# Substitutions in an antibody Fv directed at a SnoaL-like domain

The target, a SnoaL-like domain-containing protein: MSFRTTSEVVHRFNRAFLERDTSSLAELIAEDCVMEARGPAPDGARYEGLAECLEFCRSLVEDRAGRFEPEAVVVTGERAMVRWRYRFGDGPADSVRGVNLVLVRDGRIVESLGYGKTTGDAPSPAFRARP

The starting antibody Fv: VH: QITLKESGPTLVKPTQTLTLTCTFSGFSLRNVFIFVSWIRQPPGKALEWLASIGARIDNLNNPSLKSRLTVTKDTSKNQVVLTMTNMDPVDTATYYCARMKYNPVIGFLLDVWGQGTLVTVSS VL: DIQMTQSPSSLSTSVGDRVTITCRASQGLDIYLAWYQQKPGKAPKLLIYAASFLQSGVASRFSGSGSGTDFTFTISSLQPEDVATYFCQQAESPLATFGQGTKLEIK

Folding the sequences together gives this model.
């Protein structure tokens, strides 16, 4: 068996979002994969295993309210940092930027942790109360 | 396109159990950001959220009514069922099902609503 | 639970007038506030999300502003078809709570 490099895995994964094509996602995600979304507070939703992670990724790809635009991929060994912009409207302020911290092993994503900038003013006490 | 429709009895007697079905199309409850919510509105009064159900949330209920409410889903049939026990004349309202979408940037939004069904509770 | 207090409860004004409705949350919502329009006998319709962003297909005379606990909904020039009840909704949690509504009429 030949394994994809970390860069190949991440770029194929990003292409699924750019093209809104989920057909190859199952081969890019490990059976024991863990993913954490950037939200909701406090820790983001956690998905464990191939079935849950796959449904999470499909949900993101299928969401027509907005689109993820990868901006940069920085790869070091088995790890990658994927910077992105998420656009949710037509105006110049209708977007936020974020990052996913990705671990790839044996040609498959085993971990992806999402973090993102918030919209609006300084966080409220309720928002900042996340554990 | 995306539609939701409430169905069930329009008249129930006090103490009876109300069962309403929401049949929807154009989206799936397998999507982890999508929920179906039940909201009611007594004639001339404010909207009251009752319950929501989604891929990962089986039964999120209004705390003031929690003991009376059960929500179930059949993802393959695109249906959600609300059960509300011990109906009283004060529960007379138009009952809506609606799609709730979550996005961590913009929050929880009720972006598509059914037409609603009036349920009258009287003897 | 987050309480939403909406003001005024009713408003009667003329075509072409500027309309302002306010909504106050019992705790901070950041920008997670939505506005709905409900015409008589109809279901609510989402107009504004994230405090200030118009839903697709909504006329530009509608606008929203605010963050934290105080939010404002504005119709810049009232039209006859804008007769409705308007509701705010906290969108920070899945436990949706609504303002009591503002009934808007034309005099």
């Amino acid at each position: 068996m030949s394994f994809r490099t970390t860069s190949e895995v991440v770029h194929r994964f990003n292409r699924a979002f750019l093209e809104r094509d989920t057909s190859s996602l199952a081969e890019l995600i490990a059976e024991d994969c863990v993913m954490e979304a950037r939200g909701p507070a406090p820790d983001g939703a956690r998905y464990e295993g191939l079935a849950e992670c796959l449904e999470f990724c499909r949900s993101l790809v299928e969401d027509r309210a907005g689109r993820f635009e990868p901006e940069a991929v920085v790869v070091t060994g088995e790890r990658a940092m994927v910077r992105w912009r998420y656009r949710f409207g037509d105006g110049p302020a209708d977007s936020v930027r974020g990052v996913n911290l990705v671990l790839v092993r044996d040609g498959r994503i085993v971990e992806s942790l999402g973090y993102g900038k918030t919209t609006g003013d300084a966080p409220s006490p309720a928002f900042r109360a996340r554990p | 396109q995306i539609t939701l429709k409430e169905s069930g009895p329009t008249l129930v007697k006090p103490t009876q159990t109300l069962t309403l079905t929401c049949t929807f199309s154009g989206f799936s409850l397998r999507n982890v950001f999508i929920f179906v919510s039940w909201i009611r509105q007594p004639p001339g009064k404010a909207l009251e959220w009752l319950a929501s159900i989604g891929a990962r949330i089986d039964n999120l209920n209004n705390p003031s009514l929690k003991s009376r409410l059960t929500v179930t889903k059949d993802t393959s049939k695109n249906q959600v069922v609300l059960t509300m026990t011990n109906m009283d004349p004060v529960d007379t309202a138009t009952y809506y099902c609606a799609r709730m979408k979550y996005n961590p940037v913009i929050g929880f939004l009720l972006d598509v609503w059914g037409q609603g069904t009036l349920v009258t509770v009287s003897s | 639970d987050i309480q939403m207090t909406q003001s005024p409860s009713s408003l009667s004004t003329s075509v072409g007038d500027r309309v302002t409705i306010t909504c106050r949350a019992s705790q901070g919502l950041d920008i997670y506030l939505a506005w709905y329009q409900q015409k008589p006998g109809k279901a609510p319709k989402l107009l504004i999300y994230a405090a200030s962003f118009l839903q697709s297909g909504v006329a530009s005379r509608f606008s929203g502003s605010g963050s934290g606990t105080d939010f404002t909904f504005t119709i810049s020039s009232l039209q006859p078809e804008d007769v409705a009840t308007y509701f705010c909704q906290q969108a920070e949690s899945p436990l949706a709570t609504f303002g009591q509504g503002t009934k808007l009429e034309i005099k």

The site considered here included a helical stretch of the target bearing Glu55, Phe56, Ser59 and Leu60, and strands bearing Tyr47, Phe68, Trp84, Tyr86 and Val96. Loops supplied Arg38, Pro40, Asp63, Phe88, Asp94 and the segment from Thr118 to Asp121.

Binder residues carry the prefix H: for the heavy chain or L: for the light chain, and residues without a prefix belong to the target. Numbering runs sequentially along each chain and follows no antibody scheme. Each round altered the best design so far, called the template, and was judged against it. All structures were computed, and the effects on binding are estimates that no experiment has tested.

## The heavy-chain loops and the L:Tyr49 region

Round 1 changed H:valine 105 to alanine in CDR-H3, the third hypervariable loop of the heavy chain. The starting design could not be placed reliably on the target, so none of its residues, this valine included, had assignable contacts. The prediction was that if this substitution were made, the binder would bind worse. The variant's placement was also uncertain, and no contact accounted for the cost of the smaller side chain.

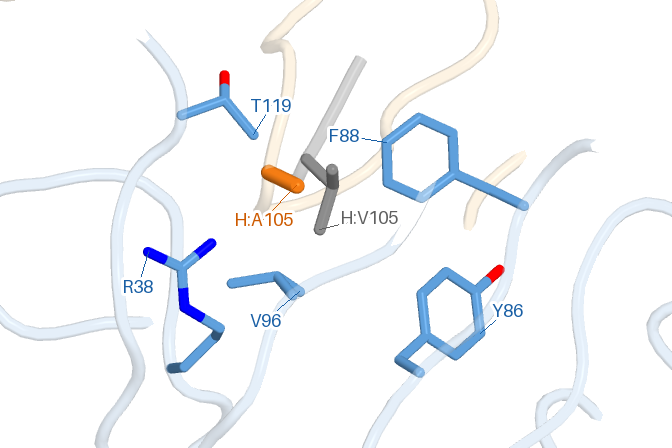
H:valine 105 to alanine, with the old side chain in gray, the new one in orange, and target residues Arg38, Tyr86, Phe88, Val96 and Thr119 in blue. These views use one predicted model apiece and draw its polar contacts as dashes; a bond that most other predictions lack is treated as absent in the text.

Round 2 combined H:arginine 30 to lysine and H:valine 32 to glutamate in CDR-H1 with H:proline 104 to leucine in CDR-H3. Following these substitutions, the modelled complex showed impaired binding. The set added a negative charge and removed a backbone constraint, but without a dependable pose neither could be tied to the loss.

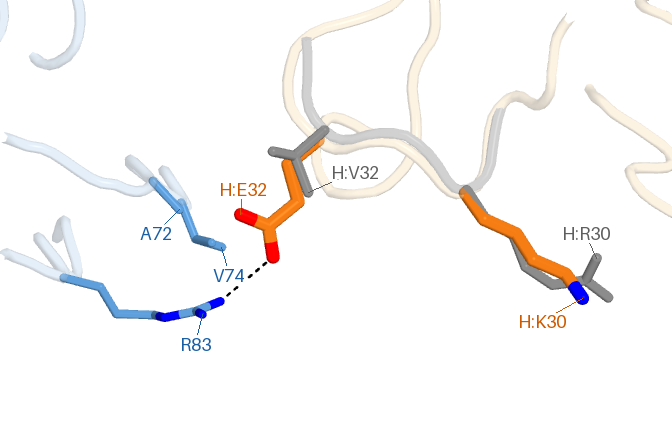
H:valine 32 to glutamate and H:arginine 30 to lysine, with the old binder laid onto the new pose near Ala72, Val74 and Arg83.

Round 3 changed H:valine 32 to glycine, framework L:tyrosine 49 to glycine and, in CDR-L2, L:phenylalanine 53 to isoleucine. Placed in the template, the set shifted predicted binding unfavorably. Glycine removes packing surface and loosens the backbone, which may have mattered, although the binding geometry remained unresolved.

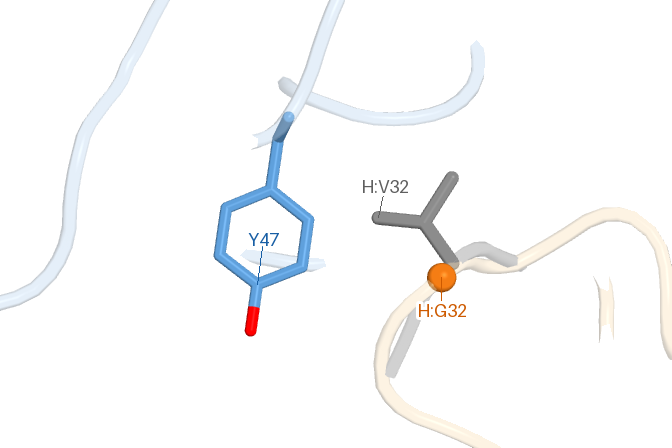
H:valine 32 to glycine near Tyr47, with the old binder superposed on the new pose.

Round 4 brought together H:proline 104 to arginine, L:tyrosine 32 to histidine in CDR-L1 and L:tyrosine 49 to phenylalanine. This variant was computed to engage the target less strongly than the template did. It had no settled orientation, and the new charge in CDR-H3 could not be judged apart from the light-chain changes.

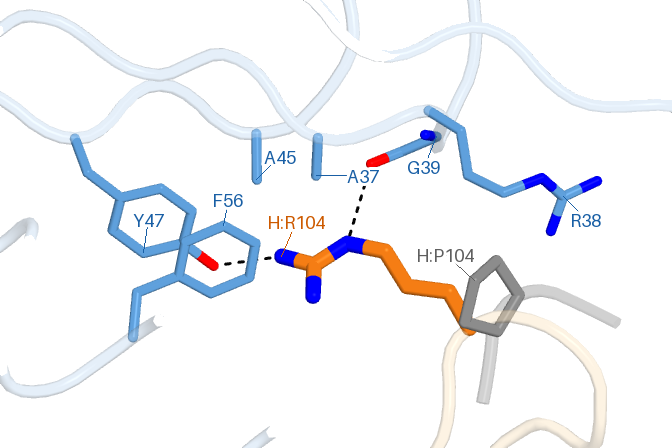
H:proline 104 to arginine, shown with Ala37, Arg38, Tyr47 and Phe56.

Round 5 changed only H:tyrosine 102 to tryptophan, in CDR-H3. If given this substitution, the binder was expected to bind worse. The bulkier ring or the missing hydroxyl might have been responsible, but there were no trustworthy contacts to decide between them.

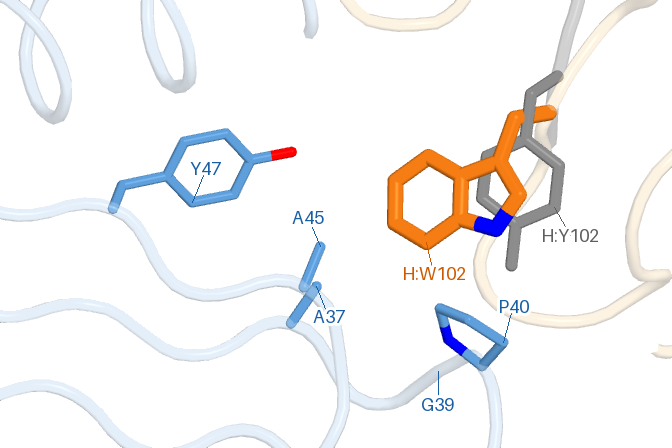
H:tyrosine 102 to tryptophan, shown with Gly39, Pro40, Ala45 and Tyr47.

Round 6 changed H:tyrosine 102 to arginine, L:isoleucine 31 to threonine in CDR-L1 and L:tyrosine 49 to valine. After these changes, the complex showed poorer predicted binding. Both chains had given up an aromatic ring, though the uncertain placement left the cause open.

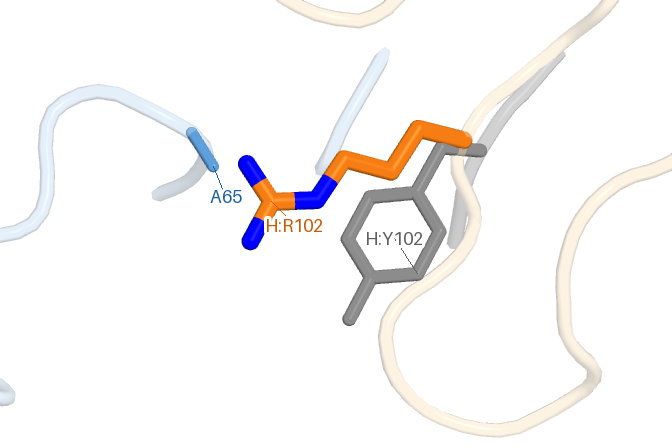
H:tyrosine 102 to arginine near Ala65, with the old binder overlaid on the new pose.

Round 7 tested L:tyrosine 49 to phenylalanine alone. Introduced into the template, it left computed binding about where it was, and it was not kept. The pose was still undefined. The hydroxyl seemed dispensable here, which suggested that the loss in round 4 had involved the other substitutions.

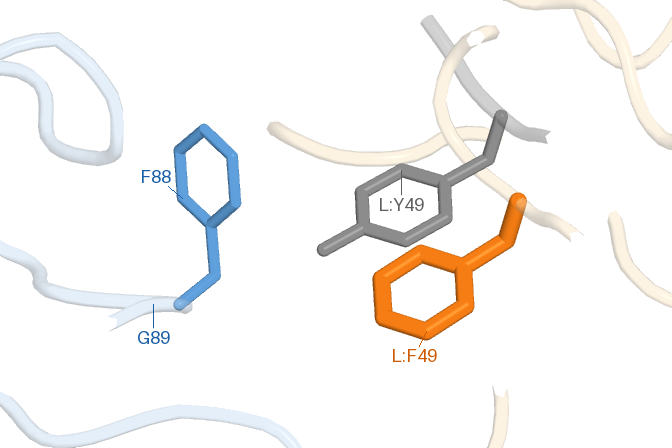
L:tyrosine 49 to phenylalanine, shown with Phe88 and Gly89.

## CDR-L1 and the heavy-chain asparagines

Round 8 changed L:aspartate 30 to isoleucine in CDR-L1, where the aspartate had no identifiable partner. The isoleucine variant was predicted to hold the target less strongly than the template did. A polar side chain may suit this position better, but the model was too uncertain to show why.

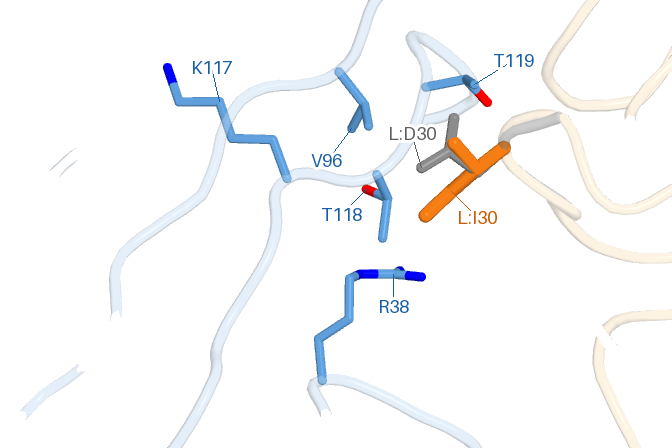
L:aspartate 30 to isoleucine, with the old binder laid onto the new pose near Arg38, Val96, Lys117, Thr118 and Thr119.

Round 9 combined H:asparagine 31 to leucine in CDR-H1, L:isoleucine 31 to tyrosine and L:phenylalanine 53 to leucine. The calculation indicated that if all three were made, the binder would bind worse. No reliable arrangement emerged to distinguish the loss of a hydrogen-bonding amide from the changes in light-chain bulk.

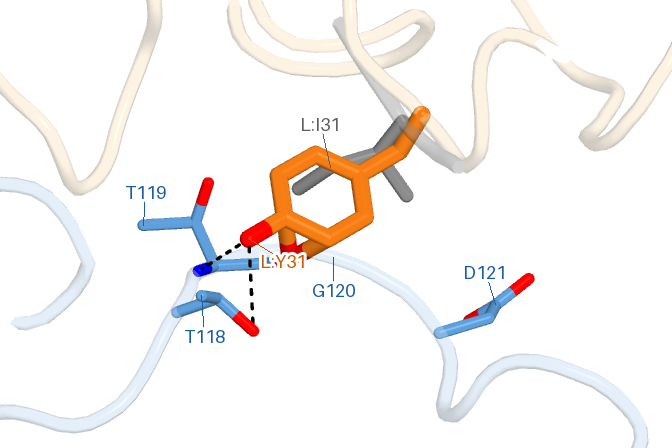
L:isoleucine 31 to tyrosine beside Thr118, Thr119, Gly120 and Asp121, with the old binder superposed on the new pose.

Round 10 changed H:asparagine 31 to glutamine and, in CDR-H3, H:asparagine 103 to lysine and H:isoleucine 106 to valine. Following this set, the modelled complex showed weaker binding. Lysine was the largest chemical departure, but it was not tested alone and its contacts could not be established.

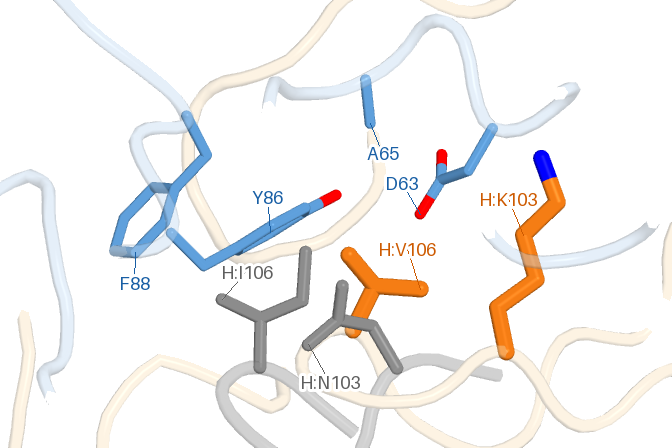
H:asparagine 103 to lysine and H:isoleucine 106 to valine, shown with Asp63, Ala65, Tyr86 and Phe88.

Round 11 comprised H:arginine 56 to asparagine in CDR-H2, H:asparagine 103 to threonine and L:isoleucine 31 to leucine. When placed in the template, these moved predicted binding in the unfavorable direction. The ambiguous pose offered no explanation, and the starting design remained the template.

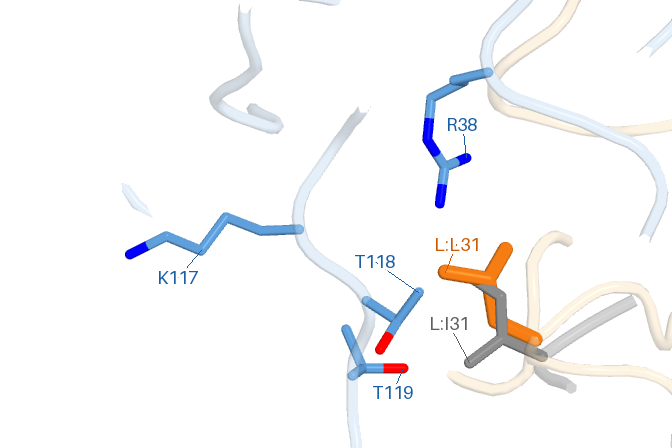
L:isoleucine 31 to leucine near Arg38, Lys117, Thr118 and Thr119, with the old binder overlaid on the new pose.

## CDR-H3 and CDR-L2

Round 12 changed H:proline 104 to phenylalanine, at a position whose contacts were likewise unknown. The phenylalanine variant was computed to engage the target far more strongly than the template did, and it became the new template.

The Fv now had a well-defined pose, with H:Phe104 nestled among Arg38, Phe68, Trp84, Tyr86 and Val96. The ring probably anchored the loop in this largely aromatic pocket, burying nonpolar surface on both partners. Merely removing proline may not have been enough, since leucine and arginine at this position had appeared in variants predicted to be worse, although both came with other substitutions.

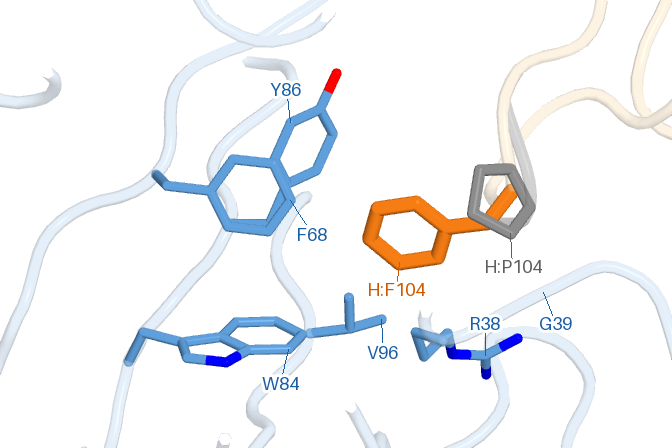
H:proline 104 to phenylalanine, shown with Arg38, Phe68, Trp84, Tyr86 and Val96.

Round 13 changed L:serine 52 to arginine in CDR-L2. The serine had made no persistent contact with the target. If arginine took its place, the binder was predicted to bind better, and the substitution was carried forward.

L:Arg52 formed a salt bridge with Asp94, and elsewhere L:Ile31 came to rest against Gly120. The long, positively charged side chain apparently reached a carboxylate that serine was too short to use.

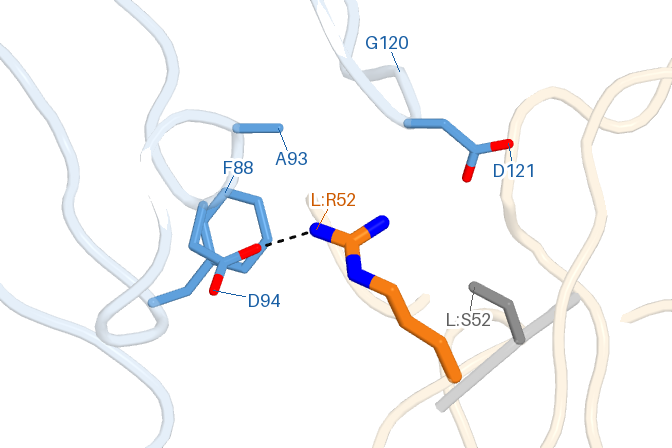
L:serine 52 to arginine, shown with Phe88, Ala93, Asp94, Gly120 and Asp121.

Round 14 changed the neighboring L:phenylalanine 53 to leucine. The ring had lain against Phe88 and Asp94. Following the substitution, the complex showed essentially unchanged predicted binding, and the template kept phenylalanine.

Leucine retained the contact with Phe88 but not with Asp94. L:Ile31 also met Phe88 and L:Arg52 gained a hydrogen bond to the Ala93 backbone, while L:Ser67 lost its hydrogen bond to Asp121. These shifts may have balanced, with an aliphatic side chain sufficient to cover Phe88.

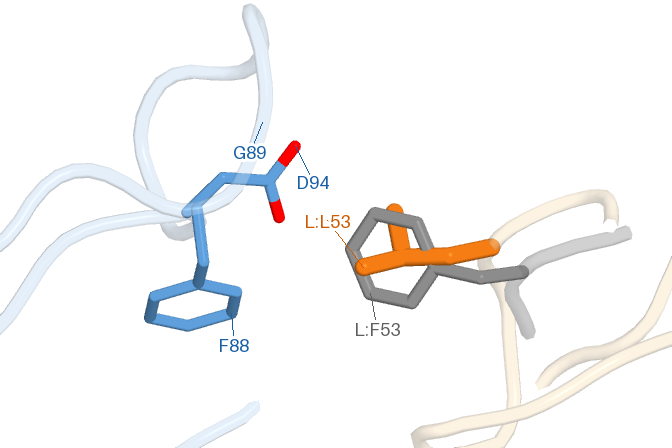
L:phenylalanine 53 to leucine, shown with Phe88, Gly89 and Asp94.

Round 15 combined H:tyrosine 102 to phenylalanine, H:isoleucine 106 to valine and L:phenylalanine 53 to tyrosine. H:Tyr102 had rested on Gly39 and Pro40, H:Ile106 had grazed Ala65, and L:Phe53 had contacted Phe88 and Asp94. Placed in the template, the set shifted computed binding sharply for the worse and was dropped.

L:Tyr53 kept its packing and added a hydrogen bond to Asp94, but H:Phe102 only brushed Asp63, and H:Val106 had no lasting partner. H:Phe104 lost Val96, H:Phe108 lost Pro40, and the bond from L:Ser67 to Asp121 disappeared. The pattern suggested that CDR-H3 had become less well seated despite the conservative chemistry, though no single substitution could be blamed.

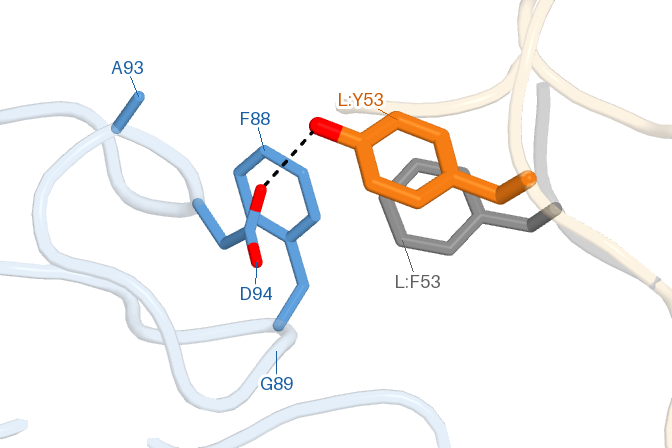
L:phenylalanine 53 to tyrosine, shown with Phe88, Gly89, Ala93 and Asp94.

## The Thr119 loop and the helical face

Round 16 changed H:valine 105 to alanine and H:phenylalanine 108 to tyrosine in CDR-H3, along with L:aspartate 30 to asparagine. The valine had touched Tyr86, Phe88 and Thr119, and the phenylalanine had leaned on Pro40. The aspartate had sat against Thr119, hydrogen-bonding to its backbone and side chain. This variant was predicted to engage the target more strongly than the template did, and all three substitutions were carried forward.

H:Ala105 kept Tyr86 and Phe88, H:Tyr108 only skimmed Pro40, and L:Asn30 retained the bond to the Thr119 backbone. L:Tyr32 gained a hydrogen bond to Thr119 and L:Arg52 gained one to the Ala93 backbone, while H:Tyr102 lost Gly39. The light chain may have settled more comfortably against the target loops, but the credit belonged to the set. The same alanine had lowered predicted binding in round 1, so its effect either depended on context or was outweighed here.

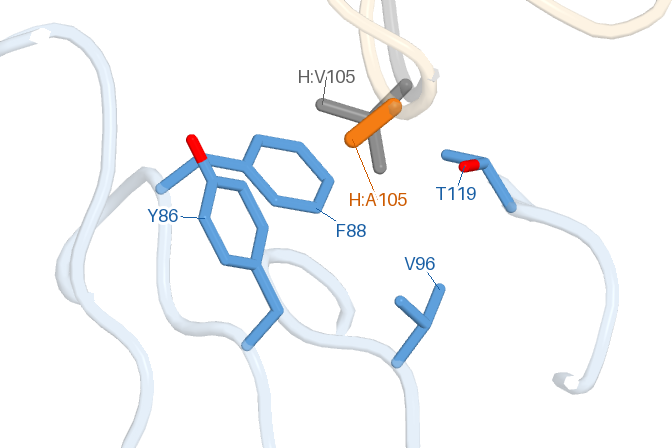
H:valine 105 to alanine, shown with Tyr86, Phe88, Val96 and Thr119.

Round 17 changed H:arginine 30 to leucine in CDR-H1. The arginine had formed a salt bridge with Glu55 on the target helix. If this substitution were made, the binder was expected to bind about equally well, so the template stood.

Leucine made only glancing contact with Glu55. The salt bridge therefore seemed to contribute little overall, perhaps because the attraction barely repaid the cost of drawing the charges away from water.

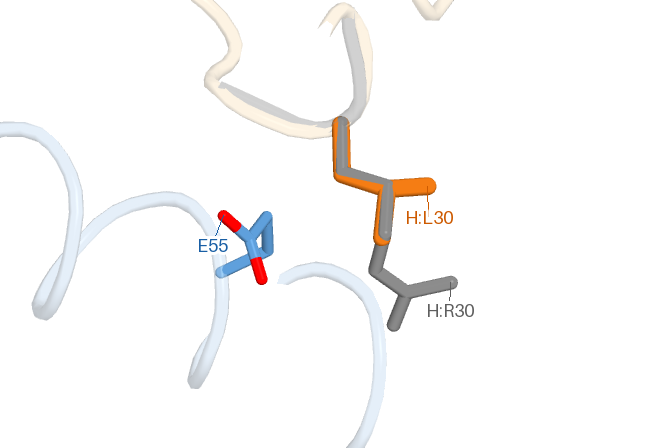
H:arginine 30 to leucine, shown with Glu55.

## The interface as a whole

The best design overall was the variant from round 16: VH: QITLKESGPTLVKPTQTLTLTCTFSGFSLRNVFIFVSWIRQPPGKALEWLASIGARIDNLNNPSLKSRLTVTKDTSKNQVVLTMTNMDPVDTATYYCARMKYNFAIGYLLDVWGQGTLVTVSS VL: DIQMTQSPSSLSTSVGDRVTITCRASQGLNIYLAWYQQKPGKAPKLLIYAARFLQSGVASRFSGSGSGTDFTFTISSLQPEDVATYFCQQAESPLATFGQGTKLEIK

It differed from the start at H:Phe104, H:Ala105, H:Tyr108, L:Asn30 and L:Arg52. It was predicted to bind far better than the starting design, and its interface was modelled with confidence.

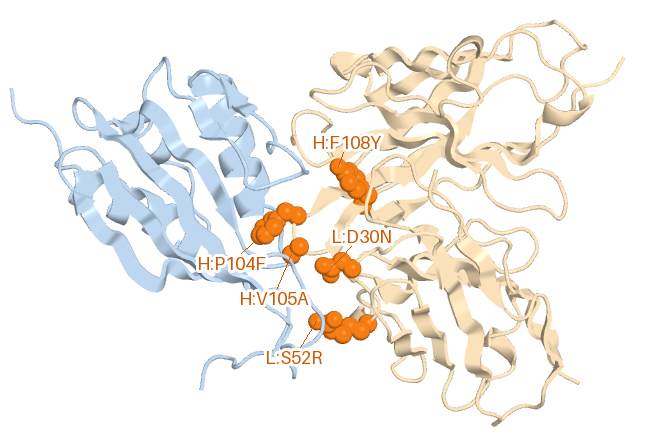
The whole final complex, with the target in pale blue, the binder in pale orange and the side chains that differ from the start as orange spheres.

Above all, the predictions favored phenylalanine at H:104, filling the pocket formed by Arg38, Phe68, Trp84, Tyr86 and Val96. Around it, H:Tyr102 lay on Pro40, H:Asn103 hydrogen-bonded to Asp63 and Tyr86, and the nonpolar H:Ala105 and H:Ile106 met Phe88.

On the light chain, they favored a long, positive side chain at L:52 to pair with Asp94, and accepted either phenylalanine or leucine at L:53 against Phe88. Hydrogen-bonding groups at L:30 and L:32 suited Thr119. On the helical side, H:Val32 and H:Phe33 covered Phe56, H:Asn31 bonded to Ser59 and Glu62, and H:Arg56 reached Tyr47 and the Arg46 backbone, though none of these was varied alone. The charge at H:30 appeared optional.

The predictions argued against tryptophan at H:102 and isoleucine at L:30, at least in the starting design. More tentatively, they disfavored disturbing H:Tyr102, H:Asn103 or H:Ile106 beside the aromatic anchor: every variant that did so was computed to bind worse, although most also carried other substitutions.